# Side-chain replacements in a nanobody against a Bacillus PPC domain

The target was a PPC domain-containing protein from the Bacillus cereus group.

Target sequence: MRGSLLGDDSLDVYKFTVAEPRNLHIAVQNENKIGMTWVLHHESDLQQYVAYGKEQGDSIIESYQAKPGTYYLYVYKYTNQNGTYQLSIN

Starting nanobody, numbered sequentially rather than by an antibody scheme: QWQLVESGGGLVQAGGSLRLSCTASGFTISNAFFGWYRQTAGNEREWVAFIDADGRTDYADSVKGRFTISRDNAKNTVYLQMNSLKPEDTAVYYCAAIRSSADPGFHWGQGTPVTVSS

This is the structural model for those sequences.
């Protein structure tokens, strides 16, 4: 899916559920080479992330052994520049 | 209740150095990402530096080679070492924590003013 981080919009939030234990592969493609990253929270602790993206070129990628439940994925930029990205959760 | 408190700002002559501190209370910084930003009158805040939980850093072109962001998890503190200061570095400097949680978004300190005189 495609997202954007424009102007004062420094944060996109995605919500999804995992029904059975599985390995998640989360990738954000940084289409405009802006300063951006992502963090993942499980519903059981919204103060502490369970995973965050690691840079590999223009991709921000991590794999996570997910327990069942609801997850919140936060994609944000830390620079003033605007950009778009492609998000995949497999 | 958590807070970020910046300190270390002041008046310095061009070519000098300052070290800014951003001390967190109410949460442990080891799991947070941080940025330093600066603002002059009549302008939007400008990004200066970024550090993630693994210590990976990124800098605005205007400060590369002169400024260094770092973290000391034992002191719950993030630093900005500013060397070779120029008058154009004059600004109010803010640290920001980037946390996702029940209170998502950037969480800001109150700022510390820096004046660089010629």
């Amino acid at each position: 899916m495609r997202g954007s981080l424009l102007g004062d919009d420094s944060l996109d939030v995605y919500k999804f559920t995992v029904a059975e234990p599985r390995n998640l592969h989360i990738a954000v493609q940084n289409e405009n080479k802006i300063g951006m990253t992502w963090v993942l929270h499980h519903e059981s602790d919204l103060q502490q992330y369970v995973a965050y993206g690691k840079e590999q070129g223009d991709s921000i990628i991590e794999s996570y052994q997910a327990k069942p439940g609801t997850y919140y994925l936060y994609v944000y930029k830390y620079t003033n520049q605007n950009g778009t990205y492609q998000l995949s959760i497999n | 209740q958590w807070q970020l408190v910046e300190s270390g700002g002041g008046l310095v002559q061009a070519g000098g150095s300052l070290r800014l501190s951003c001390t967190a209370s109410g949460f442990t910084i080891s799991n947070a990402f941080f940025g330093w930003y600066r603002q002059t009158a009549g302008n939007e805040r400008e990004w200066v530096a970024f550090i993630d939980a693994d210590g990976r850093t990124d800098y605005a072109d205007s400060v590369k080679g002169r400024f260094t962001i770092s973290r000391d998890n034992a002191k719950n503190t993030v630093y900005l070492q500013m060397n070779s200061l120029k008058p154009e570095d004059t600004a109010v400097y803010y640290c920001a924590a980037i946390r996702s949680s029940a209170d998502p978004g950037f969480h800001w300190g109150q700022g510390t003013p820096v004046t660089v005189s010629s």

All structures and rankings here came from computed predictions, not from measurements of binding.

## Design 1

The first replacement was serine 101 to threonine, in the binder's CDR3 loop, where the serine's backbone had hydrogen-bonded to target Tyr74. The design ranked about level with the starting sequence, which remained the reference, the best design so far. Thr101 only grazed target His41, Leu46, Gln47 and Tyr74, suggesting that the lost bond mattered little in this pose.

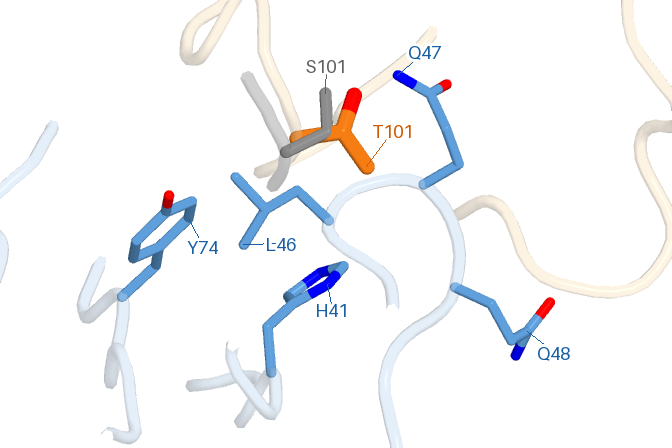
Serine 101 (old side chain, gray) to threonine (new, orange), with target residues including His41 and Tyr74 in blue. These views use one predicted model apiece and draw its polar contacts as dashes; the text follows the consensus of the predictions, so the two can differ.

## Design 2

This design changed phenylalanine 33 to tryptophan, serine 100 to leucine and serine 101 to valine. Phe33, in CDR1, had rested on target Thr37, Val39 and Tyr52, while the serines had hydrogen-bonded to target His41 and Tyr74, respectively.

Predicted affinity fell. On the target, Trp33 exchanged Val39 for Tyr76, Leu100 reached Val39 and Tyr49, and Val101 met Gln47. Lost hydrogen bonds or added bulk could have been responsible.

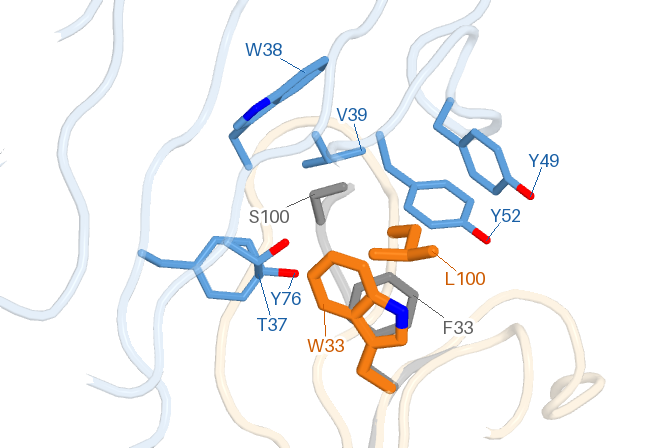
Serine 100 to leucine and phenylalanine 33 to tryptophan near target Val39 and Tyr52, with the old binder overlaid on the new pose.

## Design 3

Phenylalanine 50 to isoleucine, in CDR2, came with isoleucine 98 to valine and serine 100 to aspartate. The original residues had touched target Tyr78, Tyr76, and His41 with Tyr74, respectively. The design ranked far lower. No reliable pose emerged, so contacts could not explain the loss.

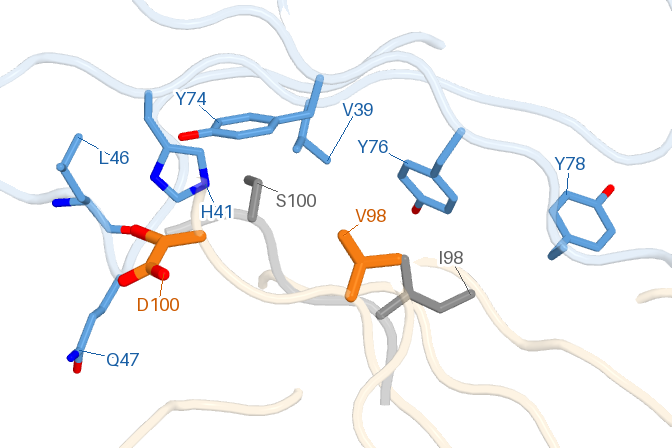
Serine 100 to aspartate and isoleucine 98 to valine, with target His41, Tyr74 and Tyr76.

## Design 4

The replacements were asparagine 31 to threonine, aspartate 54 to methionine and serine 101 to isoleucine. On the target, Asn31 had touched Gln48 and Tyr49, Asp54 had hydrogen-bonded to Tyr52 and formed a salt bridge with Lys54, and Ser101 had bonded to Tyr74.

The combination underperformed in silico. Thr31 and Ile101 made backbone hydrogen bonds to target Tyr49 and Tyr74, respectively, but Met54 merely lay against Tyr52. Losing the aspartate's polar contacts was one possible cause.

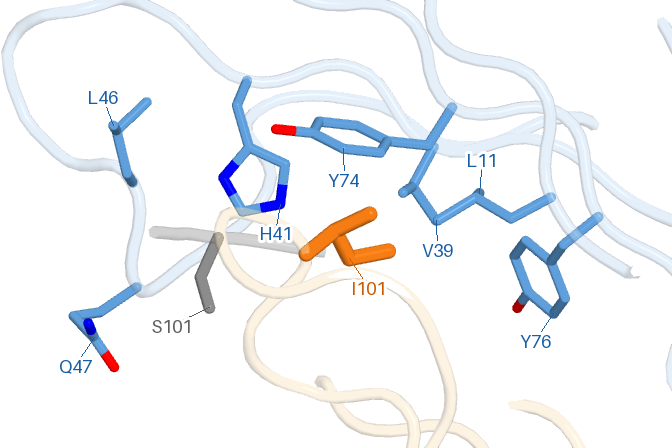
Serine 101 to isoleucine, with target His41 and Tyr74.

## Design 5

Phenylalanine 50, which had lain against target Tyr78, was changed to leucine. The result was inferior by the score. Leu50 still reached Tyr78, but binder Asp58 no longer packed against it. A flat aromatic ring probably fitted this tyrosine better than a branched chain did.

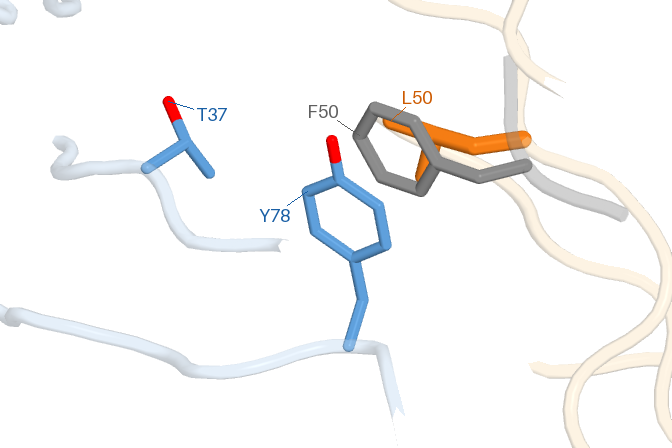
Phenylalanine 50 to leucine, with target Thr37 and Tyr78.

## Design 6

Alanine 53, a CDR2 residue touching target Tyr52, was changed to proline. Predicted affinity rose, and this design became the reference. Pro53 kept the Tyr52 contact, although binder Asp54 stopped packing there. Elsewhere, binder Ser101 gained a hydrogen bond to target His41, and binder Glu44 approached the like-charged target Asp8. Proline restricts backbone rotation and may have held the loop in a favorable shape.

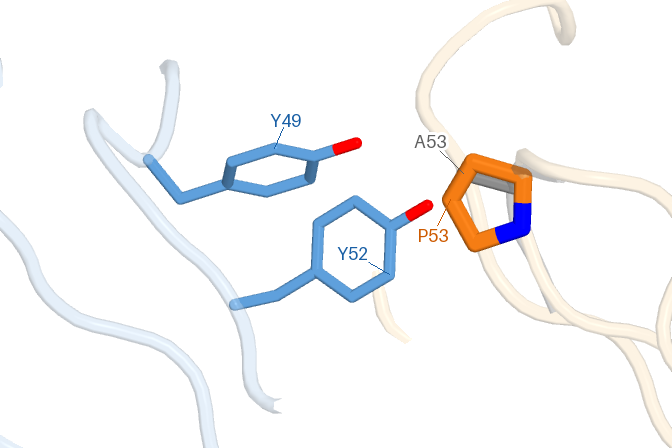
Alanine 53 to proline, with target Tyr49 and Tyr52.

## Design 7

This design combined proline 53 to asparagine, arginine 56 to glutamate and serine 101 to threonine. On the target, Pro53 had touched Tyr52, Arg56 had formed a salt bridge with Glu55, and Ser101 had contacted His41, Leu46 and Tyr74.

It ranked far below the reference. Asn53 hydrogen-bonded to target Tyr49, Thr101 lacked the serine's bonds to His41 and Leu46, and Glu56 found no lasting partner. Reversing the charge facing target Glu55 plausibly hurt, as might losing the proline.

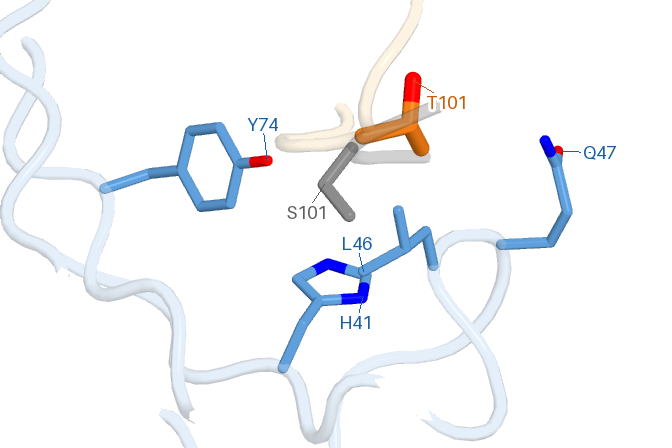
Serine 101 to threonine, with target His41, Leu46, Gln47 and Tyr74.

## Design 8

Alanine 32, which had made no consistent target contact from CDR1, was changed to arginine. The design outperformed the reference in silico and took its place, carrying Pro53 along. Arg32 hydrogen-bonded to the backbone of target Gln47, apparently because its long side chain spanned a gap that alanine could not. Binder Ser101 also traded a hydrogen bond with target His41 for one with Tyr74.

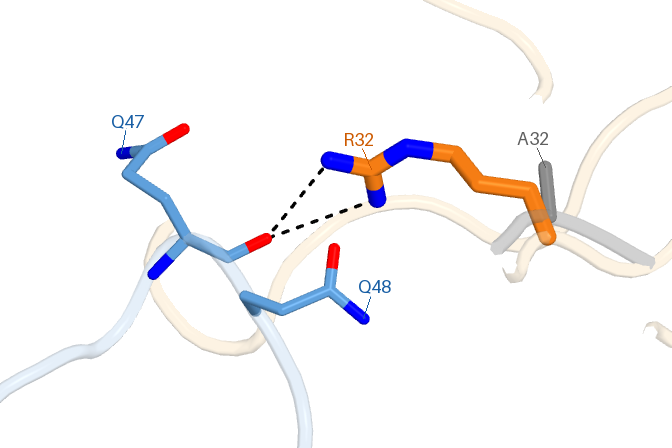
Alanine 32 to arginine, with target Gln47 and Gln48.

## Design 9

Phenylalanine 50, still resting on target Tyr78, was changed to lysine. Predicted affinity fell sharply. Lys50 touched the same ring, but binder Asp58 and Trp47 lost their hydrogen bonds to target Tyr78 and Asn80, respectively, and binder Asp54 lost its salt bridge. A flexible, charged chain seemed to unsettle the surrounding patch.

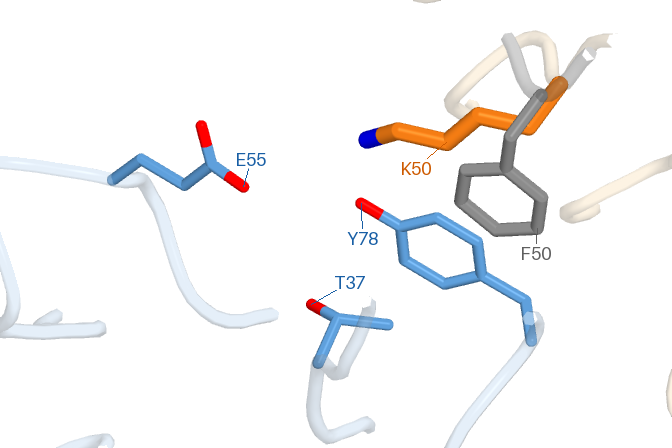
Phenylalanine 50 to lysine, with target Thr37, Glu55 and Tyr78.

## Design 10

The replacements were arginine 32 to tyrosine, aspartate 58 to lysine and serine 100 to leucine. Arg32 and Ser100 had both contacted target Gln47, and Asp58 had hydrogen-bonded to target Tyr78.

The design was far inferior by the score. Tyr32 made no stable contact, Lys58 formed a salt bridge with target Glu55, and Leu100 met target Val39, His41 and Tyr76. The new contacts apparently failed to offset those lost, though no single replacement could be blamed.

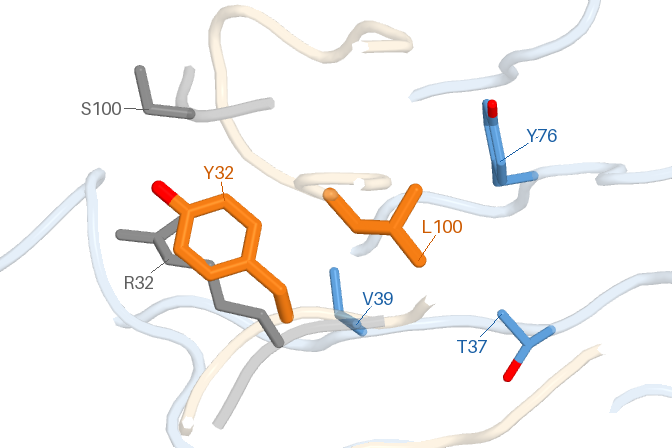
Serine 100 to leucine and arginine 32 to tyrosine, with target Thr37, Val39 and Tyr76 and the old binder overlaid on the new pose.

## Design 11

Serine 100, which lay against target Gln47, was changed to threonine. Predicted affinity was essentially unchanged, and the reference stood. Thr100 kept the same contact, so its extra methyl group seemed tolerated without adding anything useful.

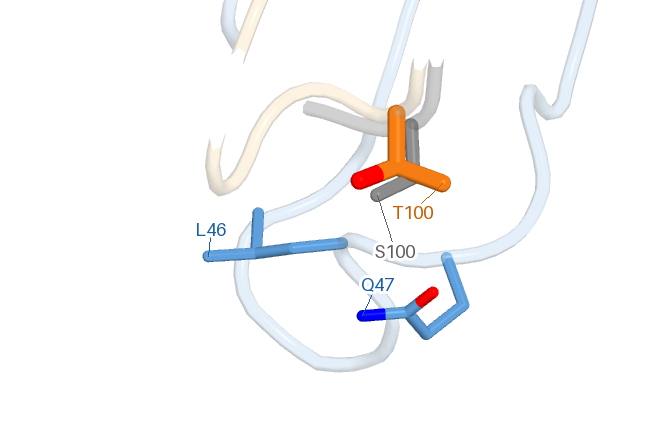
Serine 100 to threonine, with target Leu46 and Gln47.

## Design 12

Phenylalanine 33 to proline accompanied arginine 56 to glycine and alanine 102 to leucine. On the target, Phe33 had covered Thr37, Val39 and Tyr52, Arg56 had only brushed Glu55 in this reference, and Ala102 had shared a backbone hydrogen bond with Leu46.

The design ranked lower. Pro33 touched target Val39 and Tyr49, Gly56 had no steady partner, and Leu102 leaned on Leu46 without the bond. Reduced aromatic coverage and lost backbone pairing may both have contributed.

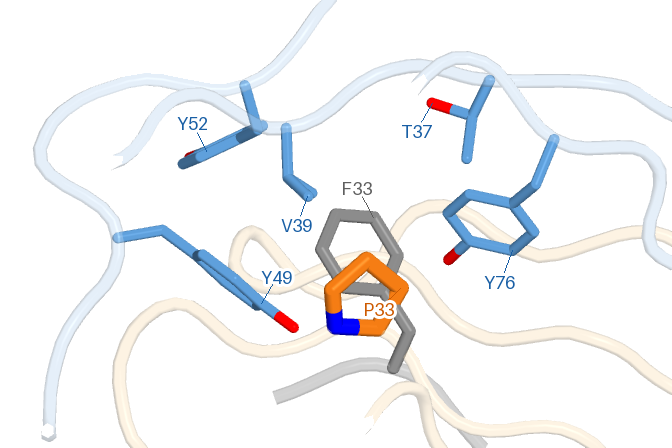
Phenylalanine 33 to proline, with target Thr37, Val39, Tyr49 and Tyr52.

## Design 13

Serine 101 was changed to glutamine. The serine had nestled among target His41, Leu46 and Tyr74, hydrogen-bonding to the latter two. This design underperformed in silico. Gln101 kept the Leu46 bond and reached target Tyr72, but lost the His41 contact and the bonds to Tyr74. Binder Gly105 also lost its bond to target Tyr76. Glutamine was probably too long for this site.

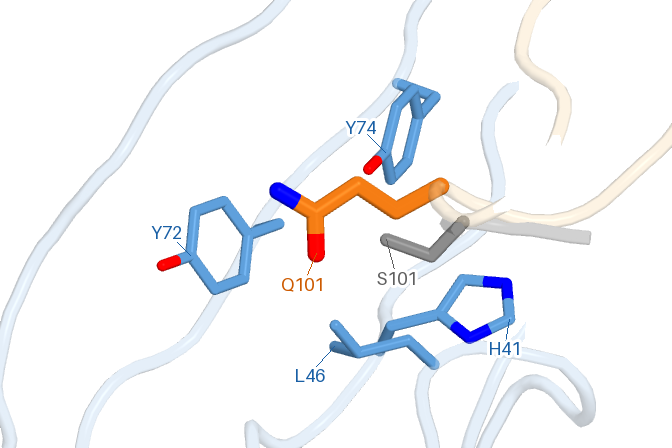
Serine 101 to glutamine, with target His41, Leu46, Tyr72 and Tyr74.

## Design 14

This design changed phenylalanine 50 to histidine, isoleucine 98 to valine and serine 100 to glutamine. Their target partners had been Tyr78, Tyr76 and Gln47, respectively.

Predicted affinity fell steeply. His50 and Val98 kept their partners, and His50 added a hydrogen bond to target Tyr76. Gln100 moved onto target His41 and Tyr74, where binder Ser101 lost contacts. It may have displaced its neighbor, although the smaller side chains at 50 and 98 could also have mattered.

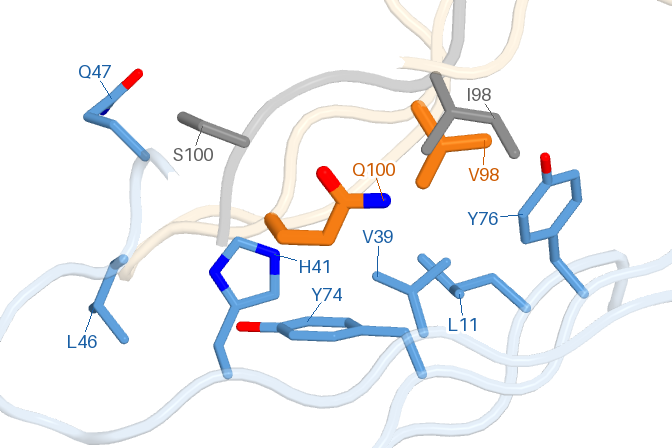
Serine 100 to glutamine and isoleucine 98 to valine, with target His41, Tyr74 and Tyr76.

## Design 15

Proline 53, which sat against target Tyr52, was changed to glutamine. The design ranked far lower. Gln53 kept that contact and hydrogen-bonded to target Tyr49, but in CDR3, Gly105 and Phe106 lost contacts with target Tyr76 and Tyr78, respectively. This fitted the idea that proline's shape helped seat the whole binder and was worth more than a local hydrogen bond.

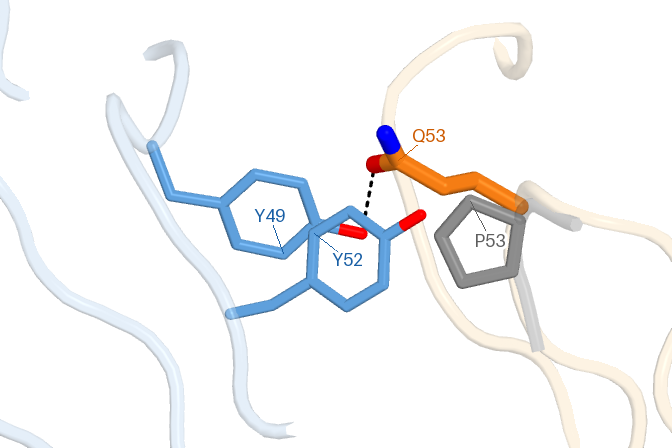
Proline 53 to glutamine, with target Tyr49 and Tyr52.

## Design 16

The replacements were aspartate 52 to phenylalanine, serine 100 to threonine and serine 101 to alanine. On the target, Asp52 had scarcely reached Tyr52, Ser100 had touched Gln47, and Ser101 had sat among His41, Leu46 and Tyr74.

The design was superior by the score and became the reference. Phe52 joined the residues around target Tyr78, Thr100 stayed on Gln47, and Ala101 preserved the serine's packing and backbone bonds, while binder Asp54 lost its salt bridge. Since Thr100 alone had been neutral, the new aromatic contact was a plausible source of the gain, but its effect was not separated from that of Ala101.

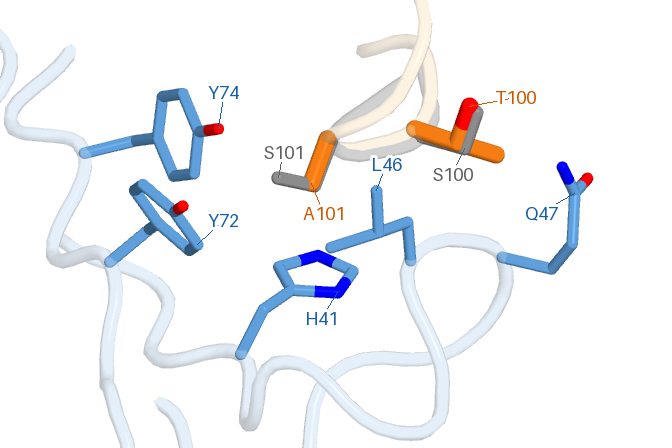
Serine 101 to alanine and serine 100 to threonine, with target His41, Leu46, Gln47 and Tyr74.

## What the predictions favored

Design 16 was the best overall and ranked far above the start, with a confidently predicted interface. It carried Arg32, Phe52, Pro53, Thr100 and Ala101, although Arg32 was no longer among its modelled contacts.

Final sequence: QWQLVESGGGLVQAGGSLRLSCTASGFTISNRFFGWYRQTAGNEREWVAFIFPDGRTDYADSVKGRFTISRDNAKNTVYLQMNSLKPEDTAVYYCAAIRTAADPGFHWGQGTPVTVSS

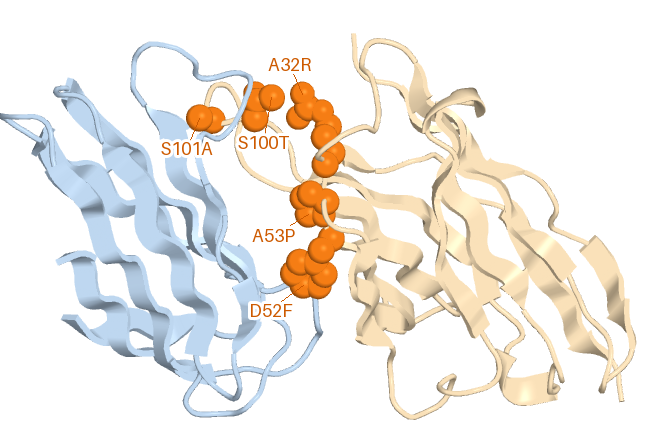
The final complex, with the target pale blue, the binder pale orange and side chains that differ from the start as orange spheres.

The predictions favored aromatic and hydrophobic side chains against this tyrosine-rich surface. Binder Trp47, Phe50, Phe52 and Phe106 gathered around target Tyr78, Ile98 met Tyr76, and Phe33 covered Thr37, Val39, Tyr49 and Tyr52. Proline was preferred at binder position 53.

Polar contacts complemented this packing. Binder Asp54 and Asp58 hydrogen-bonded to target Tyr52 and Tyr78, and Arg56 paired with target Glu55. Framework residues Tyr37, Arg45 and Trp47 bonded to the target loop bearing Tyr78 and Asn80. In CDR3, small residues were favored: serine or threonine at 100, and serine or alanine at 101, whose backbone bonded to target Leu46 and Tyr74.

The clearest replacements to avoid were leucine or lysine at binder position 50 and glutamine at 53 or 101. Charge reversals at 56 or 58, bulky residues at 100 and loss of Phe33 also ranked lower, but were tested only alongside other replacements. A new hydrogen bond or salt bridge was often not enough when established contacts were lost with it.